# Side-chain swaps in a minibinder for a Physella acuta protein

The target is the lipoxygenase homology domain-containing protein 1-like of Physella acuta, or possibly one domain of it.

Target sequence: MSITSFFGLLCALLLFQSGFAELMDYKIRVRTGTVKSAGTDASIFIIMHGNRGSTDRIPLRDPDGRRFERGSLDYFTGTTEFIGQLKSITIGHNNGGWQAGWFLEDVRIGLYQHNTFHQFAYYEYQINWNNWIAGDELDGTIVKTIPARYYVE

Starting minibinder: MKTKKVTEKTEEEGKAPDKDGNLVDATITIEKVKITMTDDDQPNVTVFIFGTVTKYTDKDGNVISIEYADEMLKEALKSQ

This is the structural model for those sequences.
């Protein structure tokens, strides 16, 4: 086996390993306001934008039809690609169903990064909005991007 | 504005490497901290940081080293 063939095999192995992304766990709590018609039957999603990247659209599923009602507090968990420090969120809905408007009071986002057996770090962002999620449609979807925190270098 | 609260503290005896890499006797202190951060320019957002800080001290009380769960926690704990 030549040195060139051996080096080529090593490079291919390194490229294969570089395809794995670091992951994070998330917890999302969404509070719908208490004003008249605050709730929605629309499909809701969130995108989390960090200094290391953004998530895909994360559907906030409502399988039993009881989420996002007036005054409700809804919880969602999952795992996604690590995005670093949270900078902003995009939250939106398809403006569908019988109650198309949605009054979002706040979002709490917890990001959990495992480190070692004795160490952990958990970051929680309380983001107050206290307003309707409304605006111009984008491909039939109402969206709003809400700043979460200034980026710290 | 930033505030820090130690929510849990444990101590145990063990070994720690000094700056030359030699293992010495050490008291190992593990603190769980909660940091609350706000910014007047972004009043609608509050950030909470929960994490561990591990401090190693020798028998004389000198700090051998401090380990932080990650760099963001370390930066948040810088004095201001």

Every structure and every effect of a swap described here is computed, not measured.

## 1. F48R and F50L

Here is the call for F48R with F50L: predicted binding is up on the starting design. Both positions lie in the binder's third strand and keep their backbone hydrogen bonds to the target's Glu124 and Tyr122. Phe48 merely rested against Glu124, whereas Arg48 forms a salt bridge with it, which may outweigh repulsion from the target's nearby Arg108. Leu50 leans on the target's Phe120 instead of Tyr122. Neither swap can be credited alone, and the mutant becomes the reference, against which the next is compared.

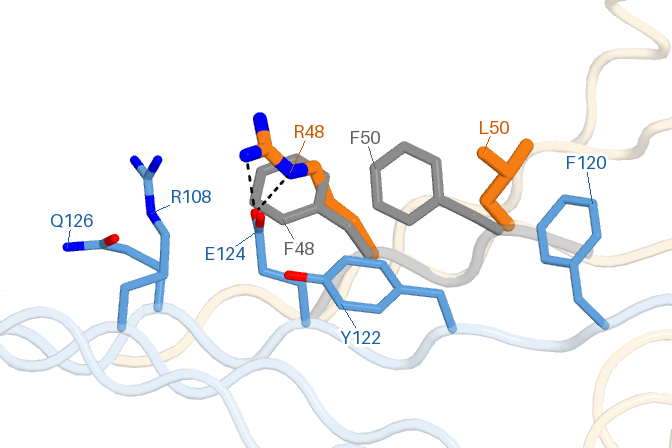
F48R and F50L, with old side chains gray, new ones orange, and target residues including Arg108, Phe120, Tyr122 and Glu124 blue. Dashes in these pictures mark polar contacts in a single prediction; the discussion ignores those that don't recur across predictions.

## 2. I49L

I49L, compared with the reference, is predicted to reduce affinity sharply. Ile49, in the same strand, lies against the target's Tyr123, but with leucine the binder cannot be placed reliably. Isoleucine branches at its β-carbon, a shape that favors strands and may fit this site better than its isomer does.

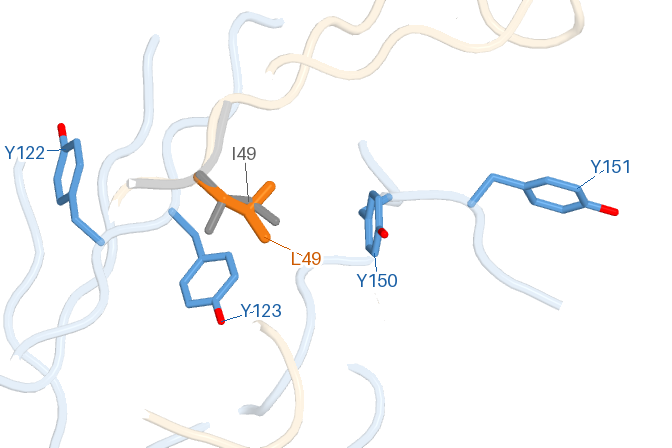
I49L beside the target's Tyr122, Tyr123, Tyr150 and Tyr151.

## 3. T52R and D70Y

When T52R and D70Y are introduced, the modelled complex is far weaker, and its arrangement is uncertain. In the reference, the binder's Thr52 touches the target's Gln119 and hydrogen-bonds to the Phe120 backbone, while the binder's loop residue Asp70 hydrogen-bonds to the target's Tyr123. Either larger replacement could crowd these short polar links.

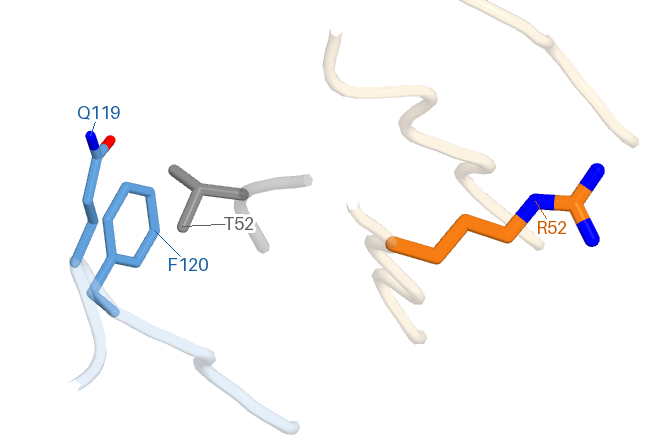
T52R, overlaid on the earlier pose, with the target's Gln119 and Phe120.

## 4. L73I

Judged against the reference, L73I confers greatly diminished predicted binding. Leu73, in the binder's helix, makes a backbone hydrogen bond to the target's Tyr123, which Ile73 only grazes. The neighboring Met72 also loses the target's Phe82 and Gly84, suggesting that the swap shifts the helix.

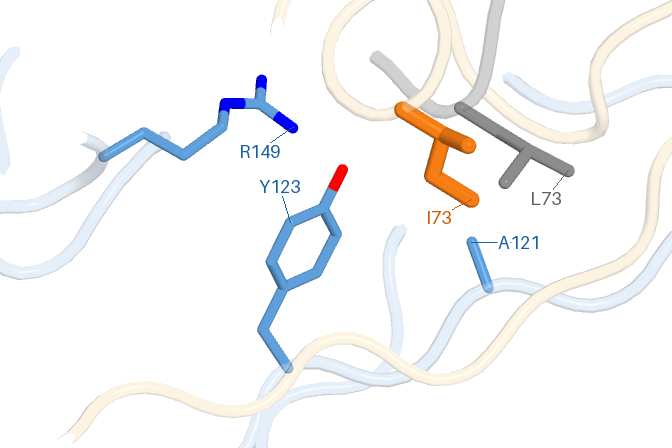
L73I near the target's Ala121, Tyr123 and Arg149.

## 5. L50I and D70W

The L50I and D70W mutant is set against the reference, and its predicted binding is far inferior. No dependable complex emerges. The binder's Leu50 had touched the target's Phe120, and tryptophan puts a bulky ring where Asp70 bonded to the target's Tyr123, so either swap could be responsible.

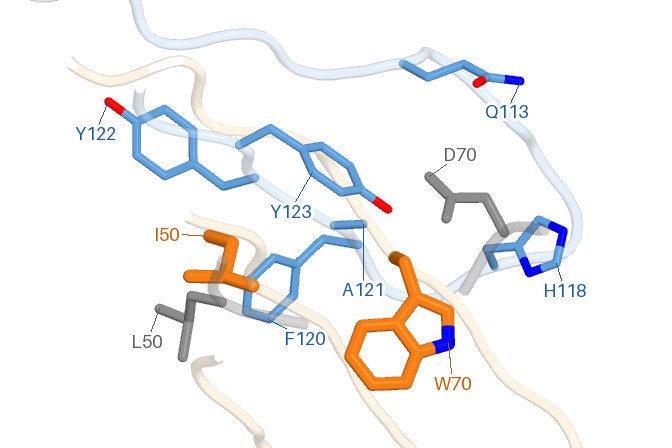
L50I and D70W, overlaid on the earlier pose, with the target's Phe120, Tyr122 and Tyr123.

## 6. L50V and T52S

Here is the call for L50V with T52S: predicted binding is down. Both smaller binder residues keep their backbone pairing and their contact with the target's Phe120, and Ser52 adds a hydrogen bond to the target's Gln119. The contacts do not explain the decline, though each swap removes a carbon and may bury less nonpolar surface.

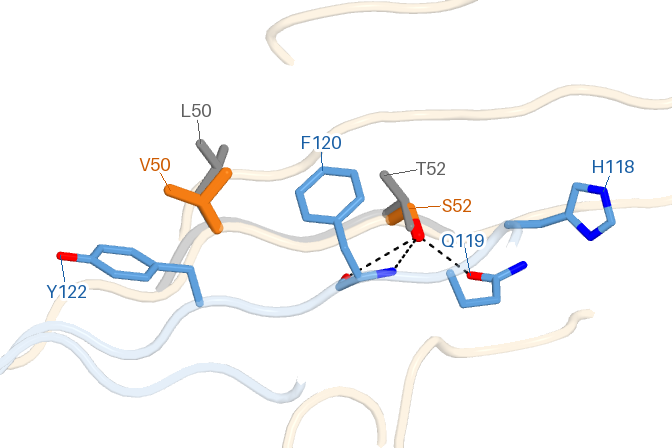
L50V and T52S facing the target's Gln119, Phe120 and Tyr122.

## 7. M37E and E75K

M37E with E75K, compared with the reference, is predicted to reduce affinity greatly. Met37, in the binder's second strand, nestles against the target's Tyr150 and Tyr151, and Glu37 trades these contacts for a salt bridge with the target's Arg149. The new bridge may not repay the lost nonpolar contact. Helix position 75 only brushes Tyr151 either way, but its charge reversal could also contribute.

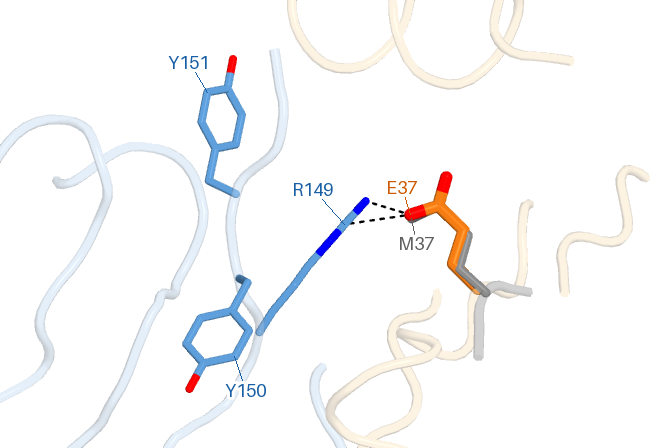
M37E with the target's Arg149, Tyr150 and Tyr151.

## 8. L73A

When L73A is introduced, the modelled complex is much weaker. The binder's Ala73 keeps the backbone hydrogen bond to the target's Tyr123, although Asp70 no longer rests against that residue. Together with L73I, this suggests that leucine's size and shape help position the helix and adjoining loop.

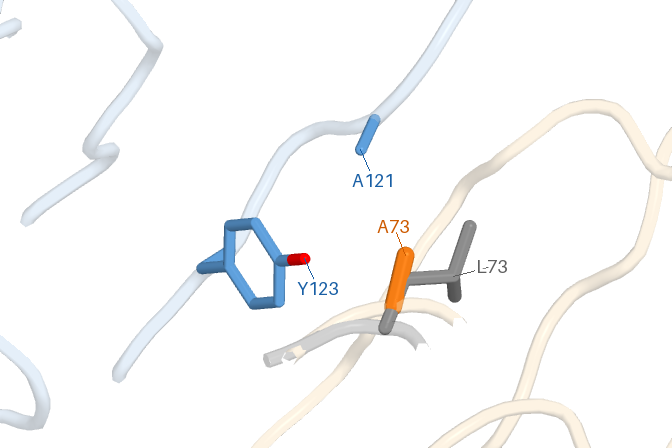
L73A next to the target's Ala121 and Tyr123.

## 9. A69G

Judged against the reference, A69G confers improved predicted binding. In the binder's loop, Ala69 sat against the target's Phe120 and Ala121, which Gly69 hardly reaches. Its neighbors gain, however: Tyr68 makes a backbone hydrogen bond to the target's Gln119, and Asp70 meets Ala121. Glycine's small size and flexibility probably let the loop settle differently. This mutant becomes the reference.

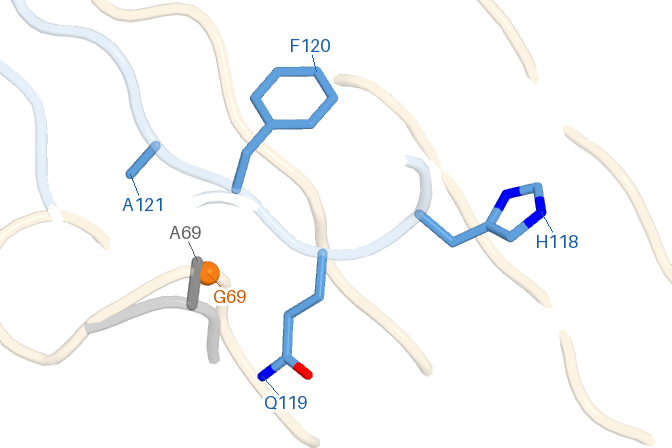
A69G alongside the target's Gln119, Phe120 and Ala121.

## 10. G69A and D70F

The G69A and D70F mutant is set against the reference, and its predicted binding is far inferior. Its placement on the target is unreliable. G69A only restores the previous reference, which docked, so the evidence points to D70F. Phenylalanine's side chain cannot reproduce Asp70's hydrogen bond to the target's Tyr123.

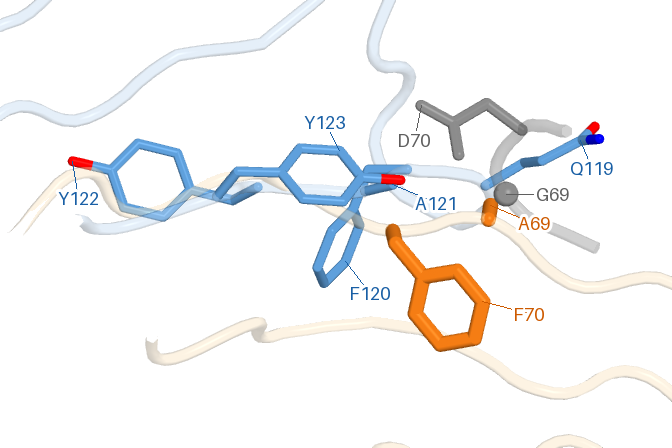
G69A and D70F, overlaid on the earlier pose, with the target's Phe120, Ala121 and Tyr123.

## 11. T46D and Y68F

Here is the call for T46D with Y68F: predicted binding is steeply down. The binder's Thr46 and Tyr68 used their backbones to bond to the target's Gln126 and Gln119, respectively, and the mutant finds no clear binding position. Aspartate is a poor strand former and may disturb the pairing, though the loss of Tyr68's hydroxyl could matter too.

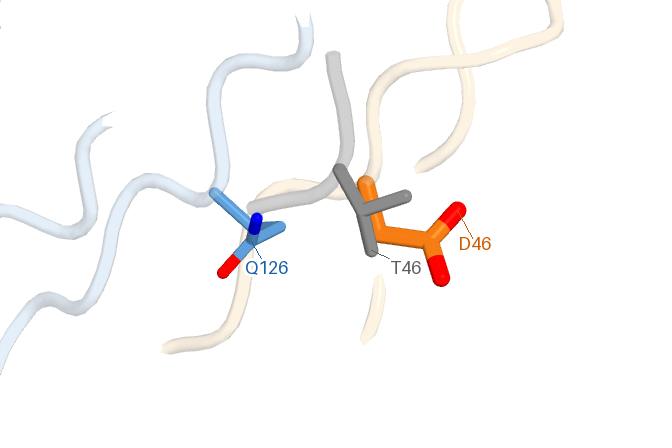
T46D, overlaid on the earlier pose, with the target's Gln126.

## 12. E67F and D70A

E67F with D70A, compared with the reference, is predicted to reduce affinity severely. The modelled docking becomes doubtful. Phenylalanine replaces a glutamate in the binder's fourth strand that touched the target's Gln119, and alanine cannot supply Asp70's bond to the target's Tyr123. Bulk at position 70 cannot be the cause here, which hints that the polar group matters, although E67F clouds the inference.

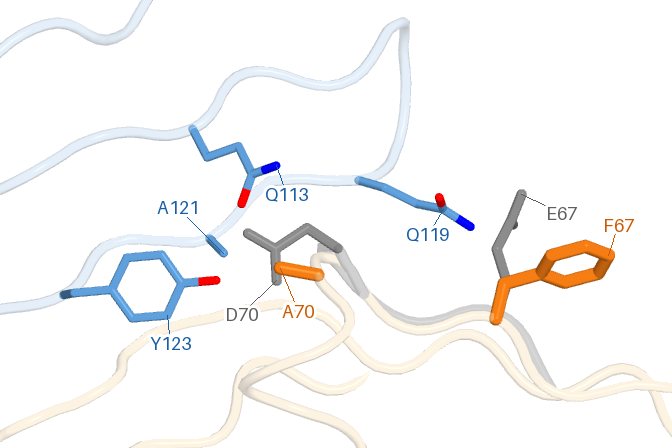
E67F and D70A near the target's Gln119, Ala121 and Tyr123.

## 13. L50F and E67L

When L50F and E67L are introduced, the modelled complex is tighter. The binder's restored Phe50 leaves the target's Phe120 to lie across Tyr122 and Glu124, while Leu67 keeps the contact with Gln119 without carrying a charge. The binder's Glu12 and Thr54 also gain hydrogen bonds to the target's His118. Broader ring contact and these added bonds may explain the gain, which cannot be assigned to one swap. Both carry forward into the new reference.

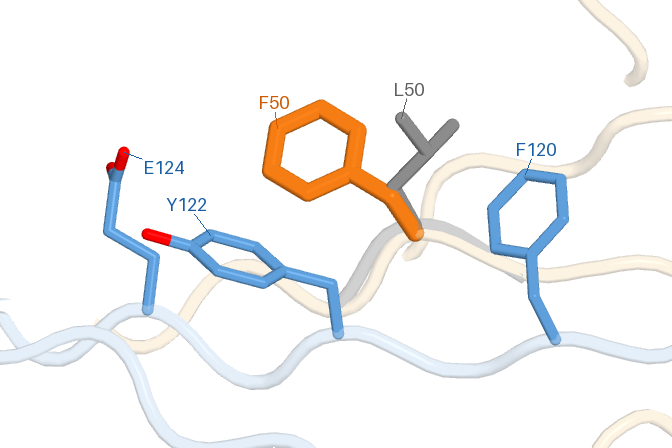
L50F with the target's Phe120, Tyr122 and Glu124.

## 14. F50V and G69H

Judged against the reference, F50V with G69H confers much diminished predicted binding. The position of the binder is left unresolved. Valine offers less surface than Phe50 did to the target's Tyr122 and Glu124, and histidine may crowd the loop where glycine helped.

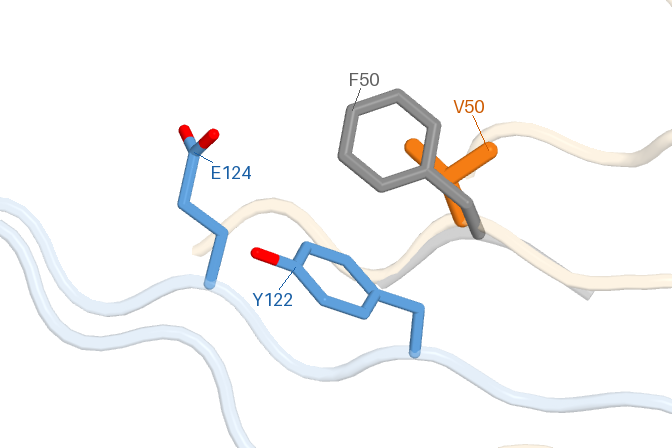
F50V, overlaid on the earlier pose, with the target's Tyr122 and Glu124.

## 15. I49A and F50I

The I49A and F50I mutant is set against the reference, and its predicted binding is inferior. The binder's Ala49 still reaches the target's Tyr123 but loses Tyr151, and Ile50 keeps only its backbone bond to Tyr122. Backbone pairing survives, so thinner side-chain contact is the likely cost.

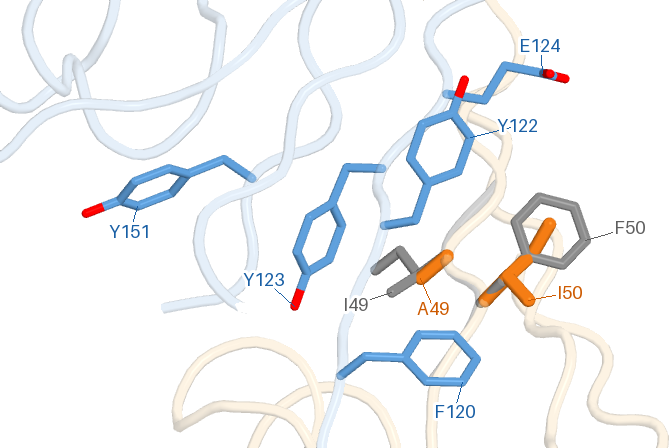
I49A and F50I among the target's Tyr122, Tyr123, Glu124 and Tyr151.

## 16. E12D and Y68P

Here is the call for E12D with Y68P: predicted binding is far down. The binder has no trustworthy placement. Asp12, in its first strand, may be too short to reach the target's His118 as Glu12 did. Proline distorts strands and lacks an amide hydrogen, so it could disrupt position 68's backbone bond to the target's Gln119.

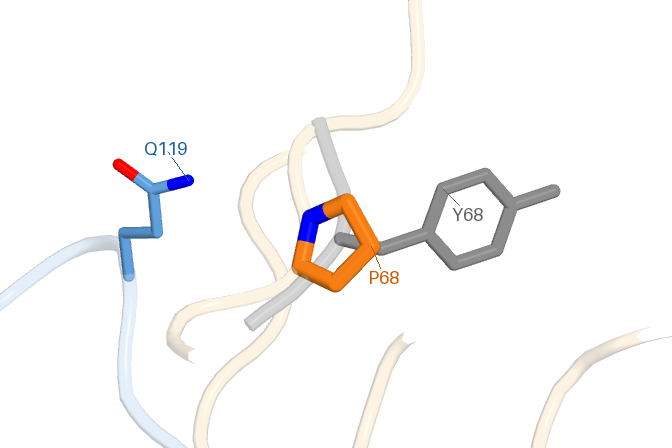
Y68P, overlaid on the earlier pose, with the target's Gln119.

## 17. I30T and F50Y

I30T with F50Y, compared with the reference, is predicted to reduce affinity. Ile30, in the binder's second strand, touched the target's His118, but the smaller, polar threonine makes no lasting contact. The binder's Glu12, Thr52 and Thr54 also lose their hydrogen bonds to His118. Tyr50 keeps the target's Tyr122 but not Glu124, so both sites may contribute.

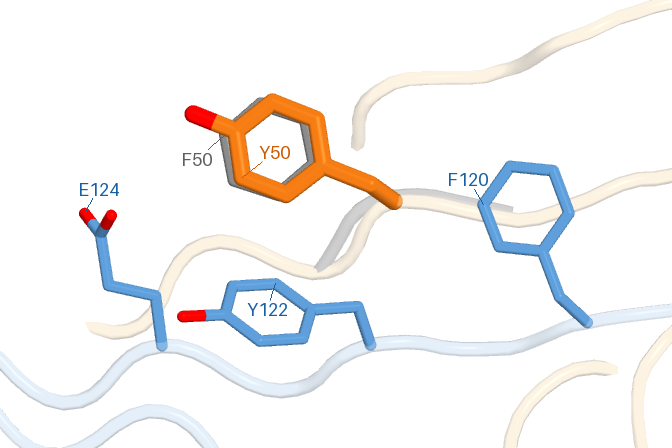
F50Y with the target's Phe120, Tyr122 and Glu124.

## What the predictions favor

The best design is mutant 13, which differs from the start by F48R, E67L and A69G. Its predicted binding is far better than the start's, and its interface is modelled with confidence.

Final minibinder: MKTKKVTEKTEEEGKAPDKDGNLVDATITIEKVKITMTDDDQPNVTVRIFGTVTKYTDKDGNVISILYGDEMLKEALKSQ

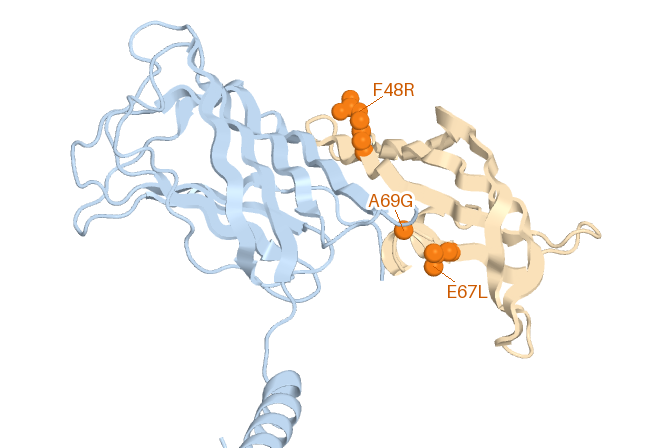
The final complex, with the target pale blue, the binder pale orange and side chains that differ from the start as orange spheres.

The predictions favor a binder strand whose positions 44, 46, 48, 50 and 52 pair through the backbone with the target's Asn128, Gln126, Glu124, Tyr122 and Phe120. Along it, the preferred side chains are arginine at 48 opposite Glu124, isoleucine at 49 against Tyr123 and Tyr151, phenylalanine or possibly leucine at 50, and threonine at 46 and 52.

Beside this strand, the target's Tyr123 is best served by the binder's Asp70, Met72 and Leu73, with glycine at 69 in the preceding loop. The binder's Leu67 and Tyr68 meet Gln119, its nonpolar Met37 covers Tyr151, and its Glu12, Ile30 and Thr54 gather around His118. Many of these preferences rest on paired swaps and remain tentative.

The predictions argue against removing the polar group at 70, reshaping Ile49 or Leu73, and putting poor strand formers where the backbone bonds to the target. They also caution against giving up nonpolar contact for a new salt bridge or hydrogen bond.